Fitting a nanobody to an AhpD family protein

How does a binder hold a surface where greasy and charged side chains lie side by side? The first kind tends to favor burial, while the second pays for losing water unless it finds a partner. That was the problem posed by a largely helical site on our target, an alkylhydroperoxidase AhpD family core domain protein from Desulfitobacteriaceae.

The target sequence was: MPNVELLSEDSVSPEVQEIFAQLKEKHGEIPAPFRAMAHHPKYLKLVLNKMETVMGSDVLDLPTKLAIAFAVSTLNKCDFCISMYAKQLHGVGFTEQQLIEILAVIDFVTAMNHFNNGMLVKPE

The starting nanobody was: EVQLQASGGGLVQAGGSLRLSCAASRSIPSPYISGWYRQAPGKQRELVASIWSRNKTYYPDSVKGRFAISRDNAENTVYLQMNSLKPEDTAVYYCNTFTFAFVDFWGQGTQVTVSS

Folding the sequences together gives this model.
């Protein structure tokens, strides 16, 4: 059960109604995270703008950004994000073996992080 | 409510061509990744083409050079041009689209049958 009400179009201020209308126009529905964020309209607007800017930019190719997003989501244990980014990685042609290799890199780097932190190894 | 409808399937002889269309019931205003998948009886669904920008596409080796995906945002339509068709291409073809907001839409499939 979410810690805040997932707001619906019928229960929000005119400002949020306008935001929700734009969300439905741009994305077809209002996903639950944004319904929760709608308690703070300014923050919701910032998040929506950031998402479009970051994932819509061509500076890094999309498969690279998706691999990064999948790795971050895995480390933060976000099941929603892990599932969605894995689907999108498949959608741009990643194989199951490639997904496992992403996890193998995460595992190796995380182990080295634990070792260096535990031994207080610093750059010289 | 957005619904995708795949169309353009049918019976075609080997070596022939078909053009599949995937139309949305209304605009999908921020299409992100669009793709075509196929599923033959007893097999898993497989990706056969995807597009995420005007010049960024993916094709598996089994169809590369024969299939071409394109997207017309003005008409909210995704196309799959299939050339040099083989009996192995026989399947139900499905389209999907993702948006940046983690929403994906799937269409009903269209049957493609390639006779030898």
């Amino acid at each position: 059960m979410p810690n805040v009400e997932l707001l619906s179009e019928d229960s929000v201020s005119p400002e949020v109604q306008e935001i929700f209308a734009q969300l439905k126009e741009k994305h077809g529905e209002i996903p639950a995270p944004f319904r929760a964020m709608a308690h703070h309209p300014k923050y919701l607007k910032l998040v929506l703008n950031k998402m479009e800017t970051v994932m819509g930019s061509d500076v890094l190719d999309l498969p690279t950004k998706l691999a990064i997003a999948f790795a971050v989501s895995t480390l933060n244990k976000c099941d929603f994000c892990i599932s969605m980014y894995a689907k999108q990685l498949h959608g741009v042609g990643f194989t199951e073996q490639q997904l496992i290799e992403i996890l193998a890199v995460i595992d190796f780097v995380t182990a080295m992080n634990h070792f260096n932190n535990g031994m207080l190894v610093k750059p010289e | 409510e957005v619904q995708l409808q795949a169309s353009g399937g049918g019976l075609v002889q080997a070596g022939g061509s078909l053009r599949l269309s995937c139309a949305a019931s209304r605009s999908i205003p921020s299409p992100y990744i669009s793709g075509w998948y196929r599923q033959a009886p007893g097999k898993q669904r497989e990706l056969v083409a995807s597009i995420w920008s005007r010049n960024k596409t993916y094709y598996p080796d089994s169809v590369k050079g024969r299939f071409a995906i394109s997207r017309d945002n003005a008409e909210n339509t995704v196309y799959l041009q299939m050339n040099s068709l083989k009996p192995e291409d026989t399947a139900v073809y499905y389209c999907n689209t993702f948006t940046f907001a983690f929403v994906d839409f799937w269409g009903q499939g269209t049957q493609v049958t390639v006779s030898s």

Every structure and binding outcome here was computed, and none was measured. Residues are numbered sequentially along each chain, without an antibody scheme. All changes were in the binder, and each mutant was compared with the parent sequence, the best design up to that point.

The outcome of F100→R was a gain in predicted binding. The CDR3 phenylalanine had rested on the target's M55 and G56. Arginine kept M55, reached M51 and formed a salt bridge with E52, while the binder's T99 gained a hydrogen bond to target H27. A long chain with a charged tip probably suited methionines bordered by an acid. This mutant became the parent sequence.

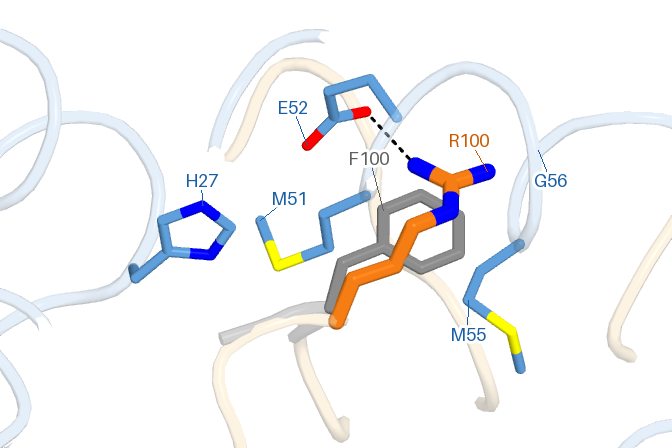
F100→R near target M51, E52 and M55, with the old side chain gray, the new one orange and target residues blue. Only one of the repeated predictions is pictured each time, with dashes for its possible hydrogen bonds; the text follows the consensus of the predictions, so the two can differ.

For S50→M/W52→F/T99→H, predicted affinity was far down, and no reliable complex emerged. In the parent, CDR2's S50 had hydrogen-bonded to the target's G91 backbone, and W52 had covered its L62, P63 and V92. Methionine could not replace that hydroxyl and phenylalanine offered less surface, but the CDR3 change might also have contributed.

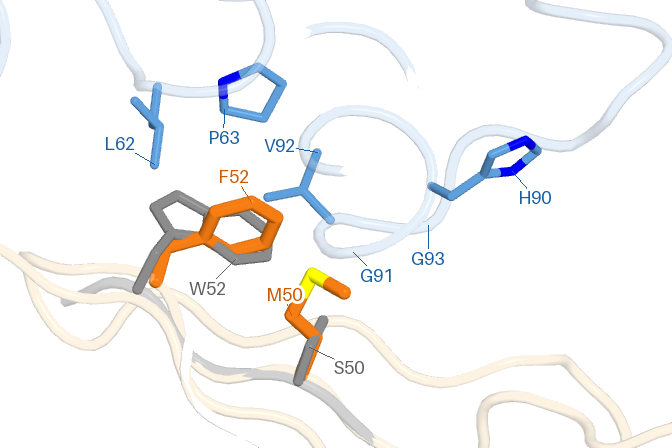
W52→F and S50→M, laid onto the parent's pose, near target L62, P63, G91 and V92.

I28→V/Y58→F/F102→G/V103→G improved modelled binding. In CDR3, glycine at 102 gave up the ring's contacts with target F80, M84 and Y85, while glycine at 103 made a backbone hydrogen bond to target E29. The binder's V28 remained peripheral, and its F58 stayed against target V92 and G93. Perhaps a more pliable loop settled better, though no change was tested alone. All were carried forward.

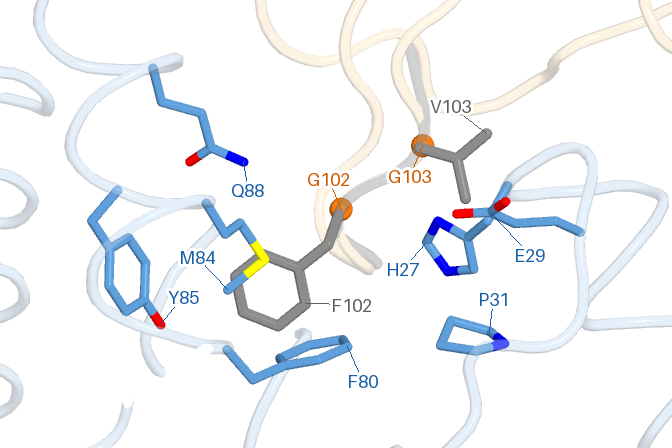
F102→G and V103→G near target E29, F80, M84 and Y85.

In the Y32→S/F98→L/D104→Y mutant, predicted recognition of the target was poorer. CDR1's Y32 had lain against target L62 and Q88, whereas serine only grazed L62. In CDR3, leucine at 98 kept target Q88 but lost K87, and tyrosine at 104 forfeited the salt bridge to that same lysine. Losing both ring surface and charge pairing plausibly explained the decline.

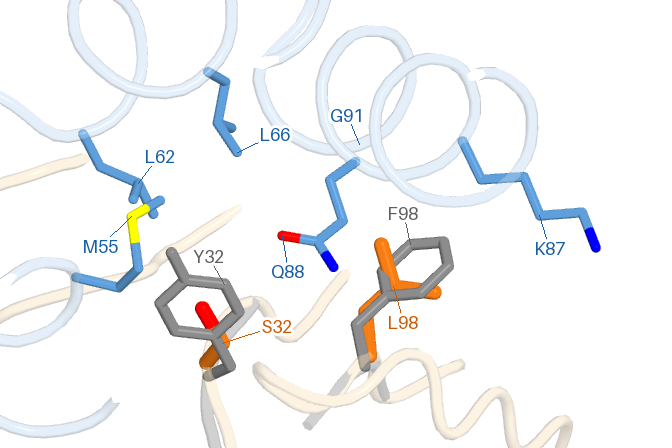
F98→L and Y32→S near target L62, K87 and Q88.

S30→E/Y32→S/G102→S/G103→K produced much looser predicted binding, with no dependable placement of the binder. Its Y32 ring was again removed from target L62 and Q88, and both CDR3 glycines acquired side chains, including the one bonded to target E29. Lost packing or a restricted backbone could have been responsible.

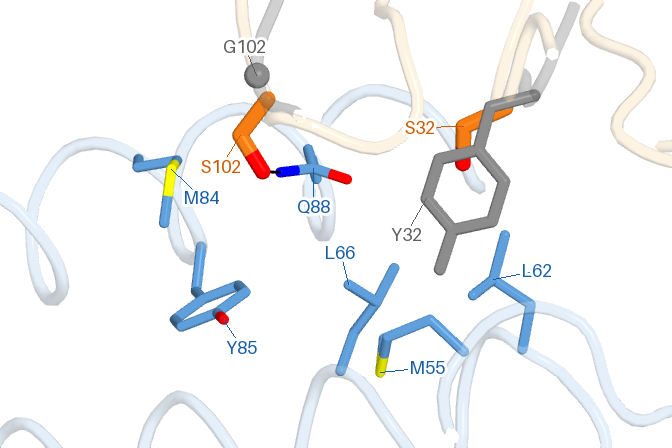
Y32→S and G102→S near target L62, M84 and Q88.

I33→L had little consequence for modelled complex formation. This CDR1 leucine kept isoleucine's contacts with target Q88, G91 and V92 but let go of L62, while the binder's W52 and K56 picked up target D61. Either aliphatic shape seemed acceptable, and the parent stayed as it was.

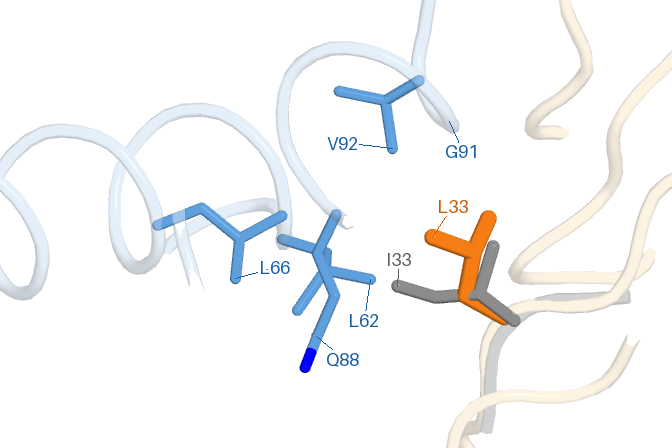
I33→L near target L62, Q88, G91 and V92.

The outcome of S30→Y/W52→I/F98→H/G102→V was a large predicted loss, without a trustworthy pose. The binder's W52 had covered target L62, P63 and V92, and its F98 had lain along K87 and Q88. Shrinking one and making the other polar may have weakened both patches, although added bulk at binder positions 30 and 102 could also have mattered.

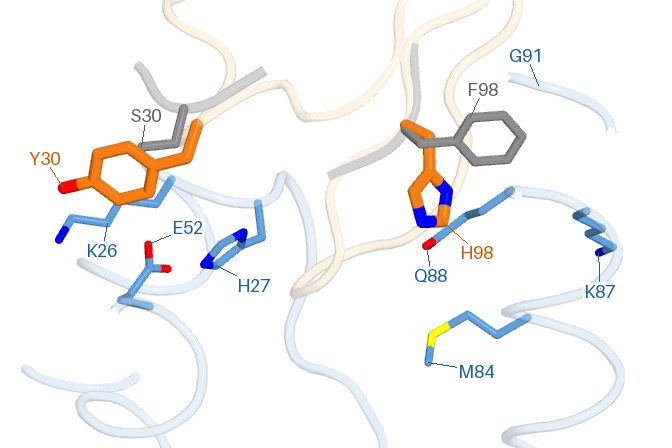
S30→Y and F98→H, laid onto the parent's pose, near target K26, K87 and Q88.

With R26→D/Y32→L/T99→N/A101→L, computed affinity fell sharply. Leucine at 101 reached the target's L23 and F34, but aspartate at 26 lost the hydrogen bond to its K24 backbone, leucine at 32 lost its Q88, and asparagine at 99 only brushed its H27. The salt bridge from binder D104 to target K87 also disappeared. New hydrophobic contact apparently could not pay for so much disruption.

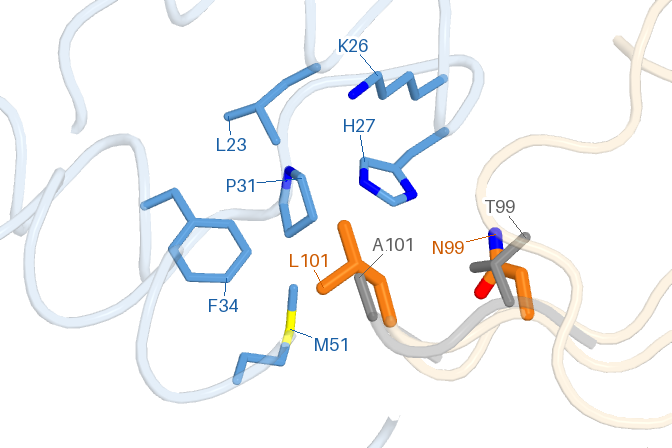
A101→L and T99→N near target L23, H27, F34 and M51.

P31→D/I33→L/R54→K strengthened predicted binding and gave the next parent. Binder positions 31 and 54 had no lasting target contact before or after, and leucine at 33 covered the same residues as isoleucine. Elsewhere, the binder's Y32 gained a hydrogen bond to target Q88, and its W52 one to D61. Since I33→L alone had been neutral, the other changes may have helped indirectly, but the contacts did not show how.

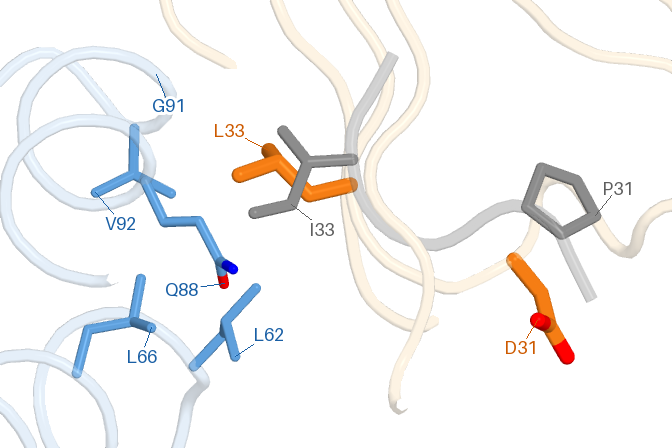
I33→L and P31→D, with target L62, Q88, G91 and V92.

In the R26→D/L33→Y/S50→L/R100→E mutant, modelled recognition was far poorer, and no credible complex formed. Glutamate at 100 put an acid where arginine had paired with target E52, inviting repulsion. Leucine at 50 removed the hydroxyl that had bonded to target G91, and tyrosine at 33 may have crowded the same patch.

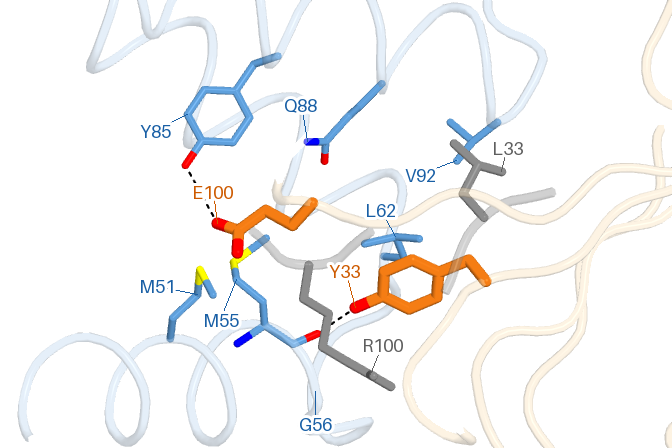
R100→E and L33→Y near target M55, L62, Q88 and V92.

S53→G/N55→G/R100→P/D104→E loosened predicted binding. Proline at 100 touched the target's M51 and M55 but could not pair with E52. Glutamate at 104 preserved the bridge to target K87, and the replaced CDR2 residues had made little or no contact. Losing the arginine was the likeliest cause, though it was not isolated.

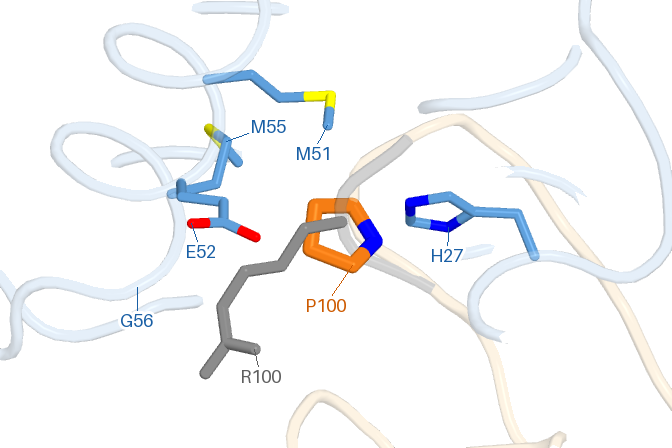
R100→P near target M51, E52 and M55.

For complex formation, T99→G/A101→Q/D104→Q meant a large predicted loss. Glycine at 99 left target H27, and glutamine at 101 traded target H27 and M51 for P31. Neutral glutamine at 104 scarcely met target K87, where aspartate had formed a salt bridge. The binder's Y32 also lost target M55 and L62, suggesting that the disturbance spread beyond CDR3.

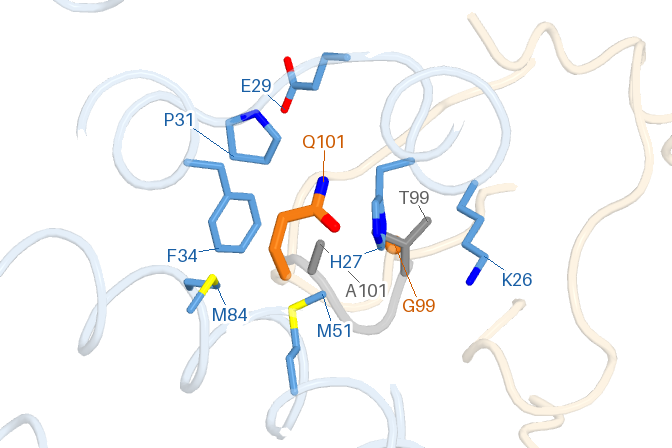
A101→Q and T99→G near target H27, P31 and M51.

The outcome of Y32→S/S50→D/K56→R/T99→S was a steep drop in predicted binding. The nanobody adopted a different pose, in which serine at 32 had no stable contact and aspartate at 50 lay near both target K45 and the like-charged E15. Arginine at 56 paired with target E52, where lysine had paired with D61. These new salt bridges apparently did not make up for the original interface.

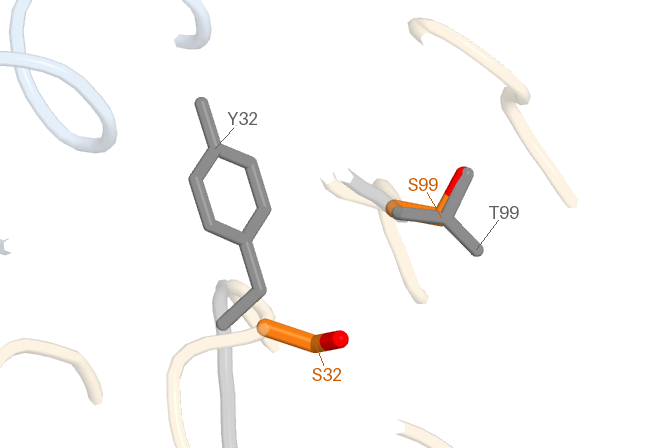
Y32→S and T99→S, with the parent binder laid onto the mutant's pose and no target residue close enough to draw.

For S53→G, computed affinity was essentially flat. The CDR2 serine had only skimmed target D58 and D61, and glycine still skimmed D58. The hydroxyl seemed to contribute little in this parent, which was retained.

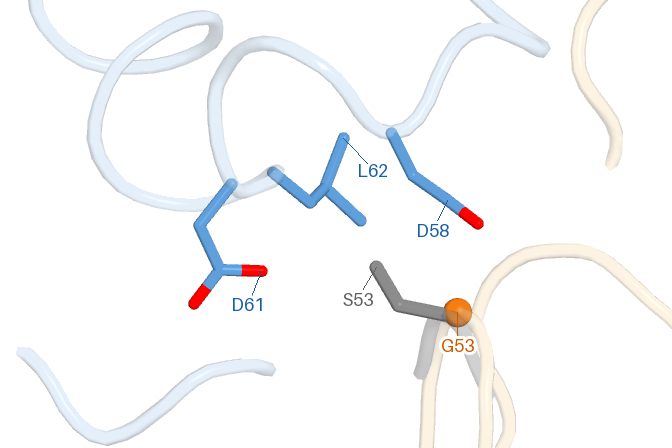
S53→G near target D58 and D61.

Y32→M/S53→K/K56→Y/T99→Y severely impaired modelled binding, and the pose shifted. Methionine at 32 met target H27 in place of M55, L62 and Q88. Tyrosine at 56 gave up the salt bridge to target D61 and settled on P63 and V92, which the binder's W52 vacated. The new contacts seemed to displace the old ones instead of adding to them.

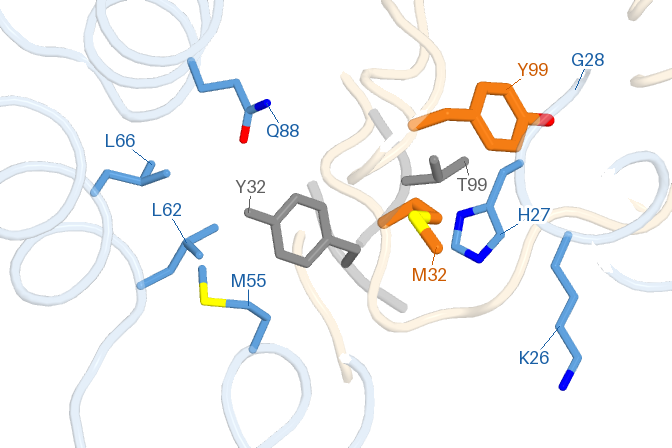
T99→Y and Y32→M near target H27, M55, L62 and Q88.

In the P29→W/Y32→V/R100→K/F105→N mutant, predicted recognition was poorer. Lysine at 100 preserved the bridge to target E52, so the trouble probably lay elsewhere. Tryptophan at 29 lost target K26, valine at 32 lost target Q88, and asparagine at 105 kept only a trace of the ring's contact with target H27 and G28. The binder's D104 also parted from target K87.

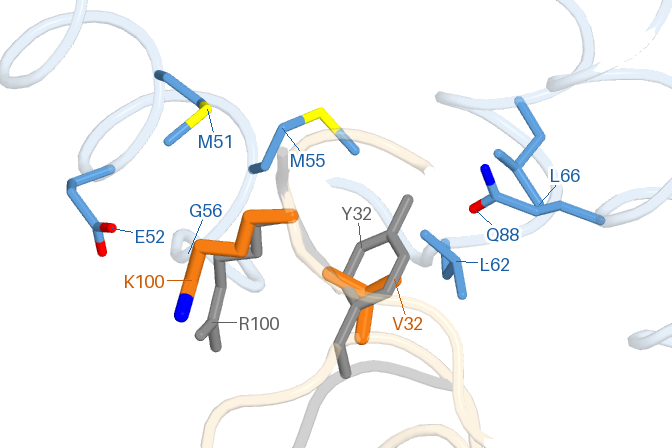
R100→K and Y32→V near target E52, M55, L62 and Q88.

R26→N/P29→I/S30→K/D104→E produced tighter predicted binding and became the parent. In CDR1, asparagine at 26 hydrogen-bonded to the target's K24 backbone, which arginine had hardly reached, and the neighboring S27 gained backbone and side-chain hydrogen bonds to target E25. Binder positions 29 and 30 now made no persistent contact, and E104 kept the bridge to target K87. Removing the proline may have let CDR1 settle against this helix, but the credit belonged to the set.

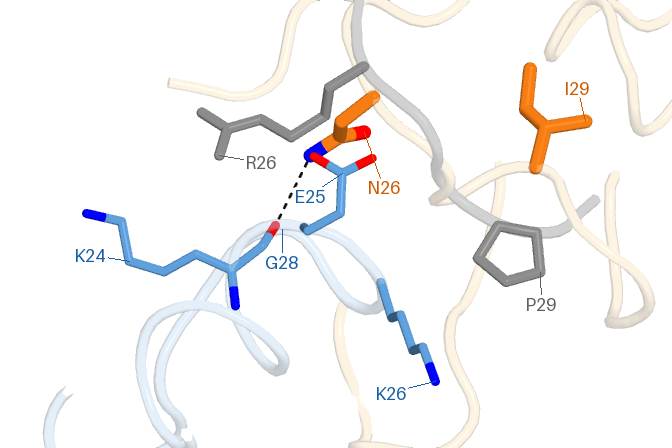
R26→N and P29→I near target K24, E25 and K26.

The consequence of N26→R/S53→G/K56→S/F98→L was a loss in modelled complex formation. Arginine at 26 brought positive charge near target K24 in place of a hydrogen bond. Serine 53, which in this parent hydrogen-bonded to target D58, lost that link as glycine. Serine at 56 abandoned the bridge to target D61, and leucine at 98 again lost target K87. Any of these could have contributed, and the mutant was set aside.

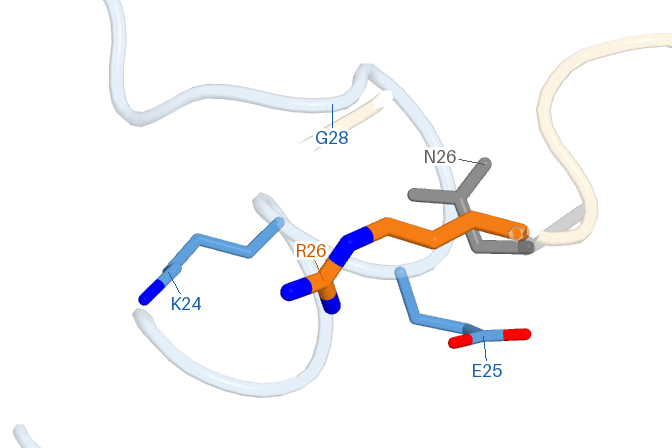
N26→R near target K24 and E25.

The best design overall therefore carried R26→N/I28→V/P29→I/S30→K/P31→D/I33→L/R54→K/Y58→F/F100→R/F102→G/V103→G/D104→E. It was predicted to bind far better than the starting nanobody, with a confidently modelled interface.

Its sequence was: EVQLQASGGGLVQAGGSLRLSCAASNSVIKDYLSGWYRQAPGKQRELVASIWSKNKTFYPDSVKGRFAISRDNAENTVYLQMNSLKPEDTAVYYCNTFTRAGGEFWGQGTQVTVSS

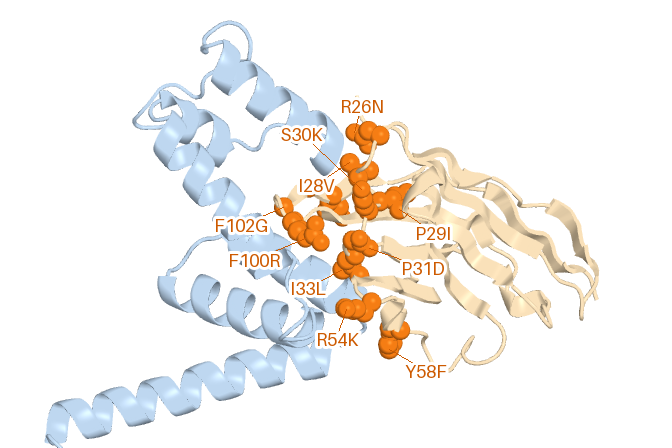
The final complex, with the target pale blue, the binder pale orange and side chains that differ from the start as orange spheres.

So what did this target want? The predictions favored a hydrophobic center over its L62, P63, Q88, G91 and V92, supplied by the binder's Y32, W52 and F58, with leucine or isoleucine at 33 and a small serine at 50 bonding to the target's G91 backbone. In CDR3, they favored F98 along target K87 and Q88, compact T99 and A101 with aromatic F105 around target H27, and glycines at 102 and 103.

Around that center, they favored matched charges: binder R100 for target E52, K56 for target D61, and either acid at 104 for target K87. In CDR1, the binder's neutral, polar N26 and S27 suited target K24 and E25.

The predictions disfavored mutants that replaced the binder's Y32, S50, W52, F98 or T99, removed those charge pairs, or brought like charges together. Those warnings came from combined changes, however, and only the arginine at 100 earned its predicted gain alone.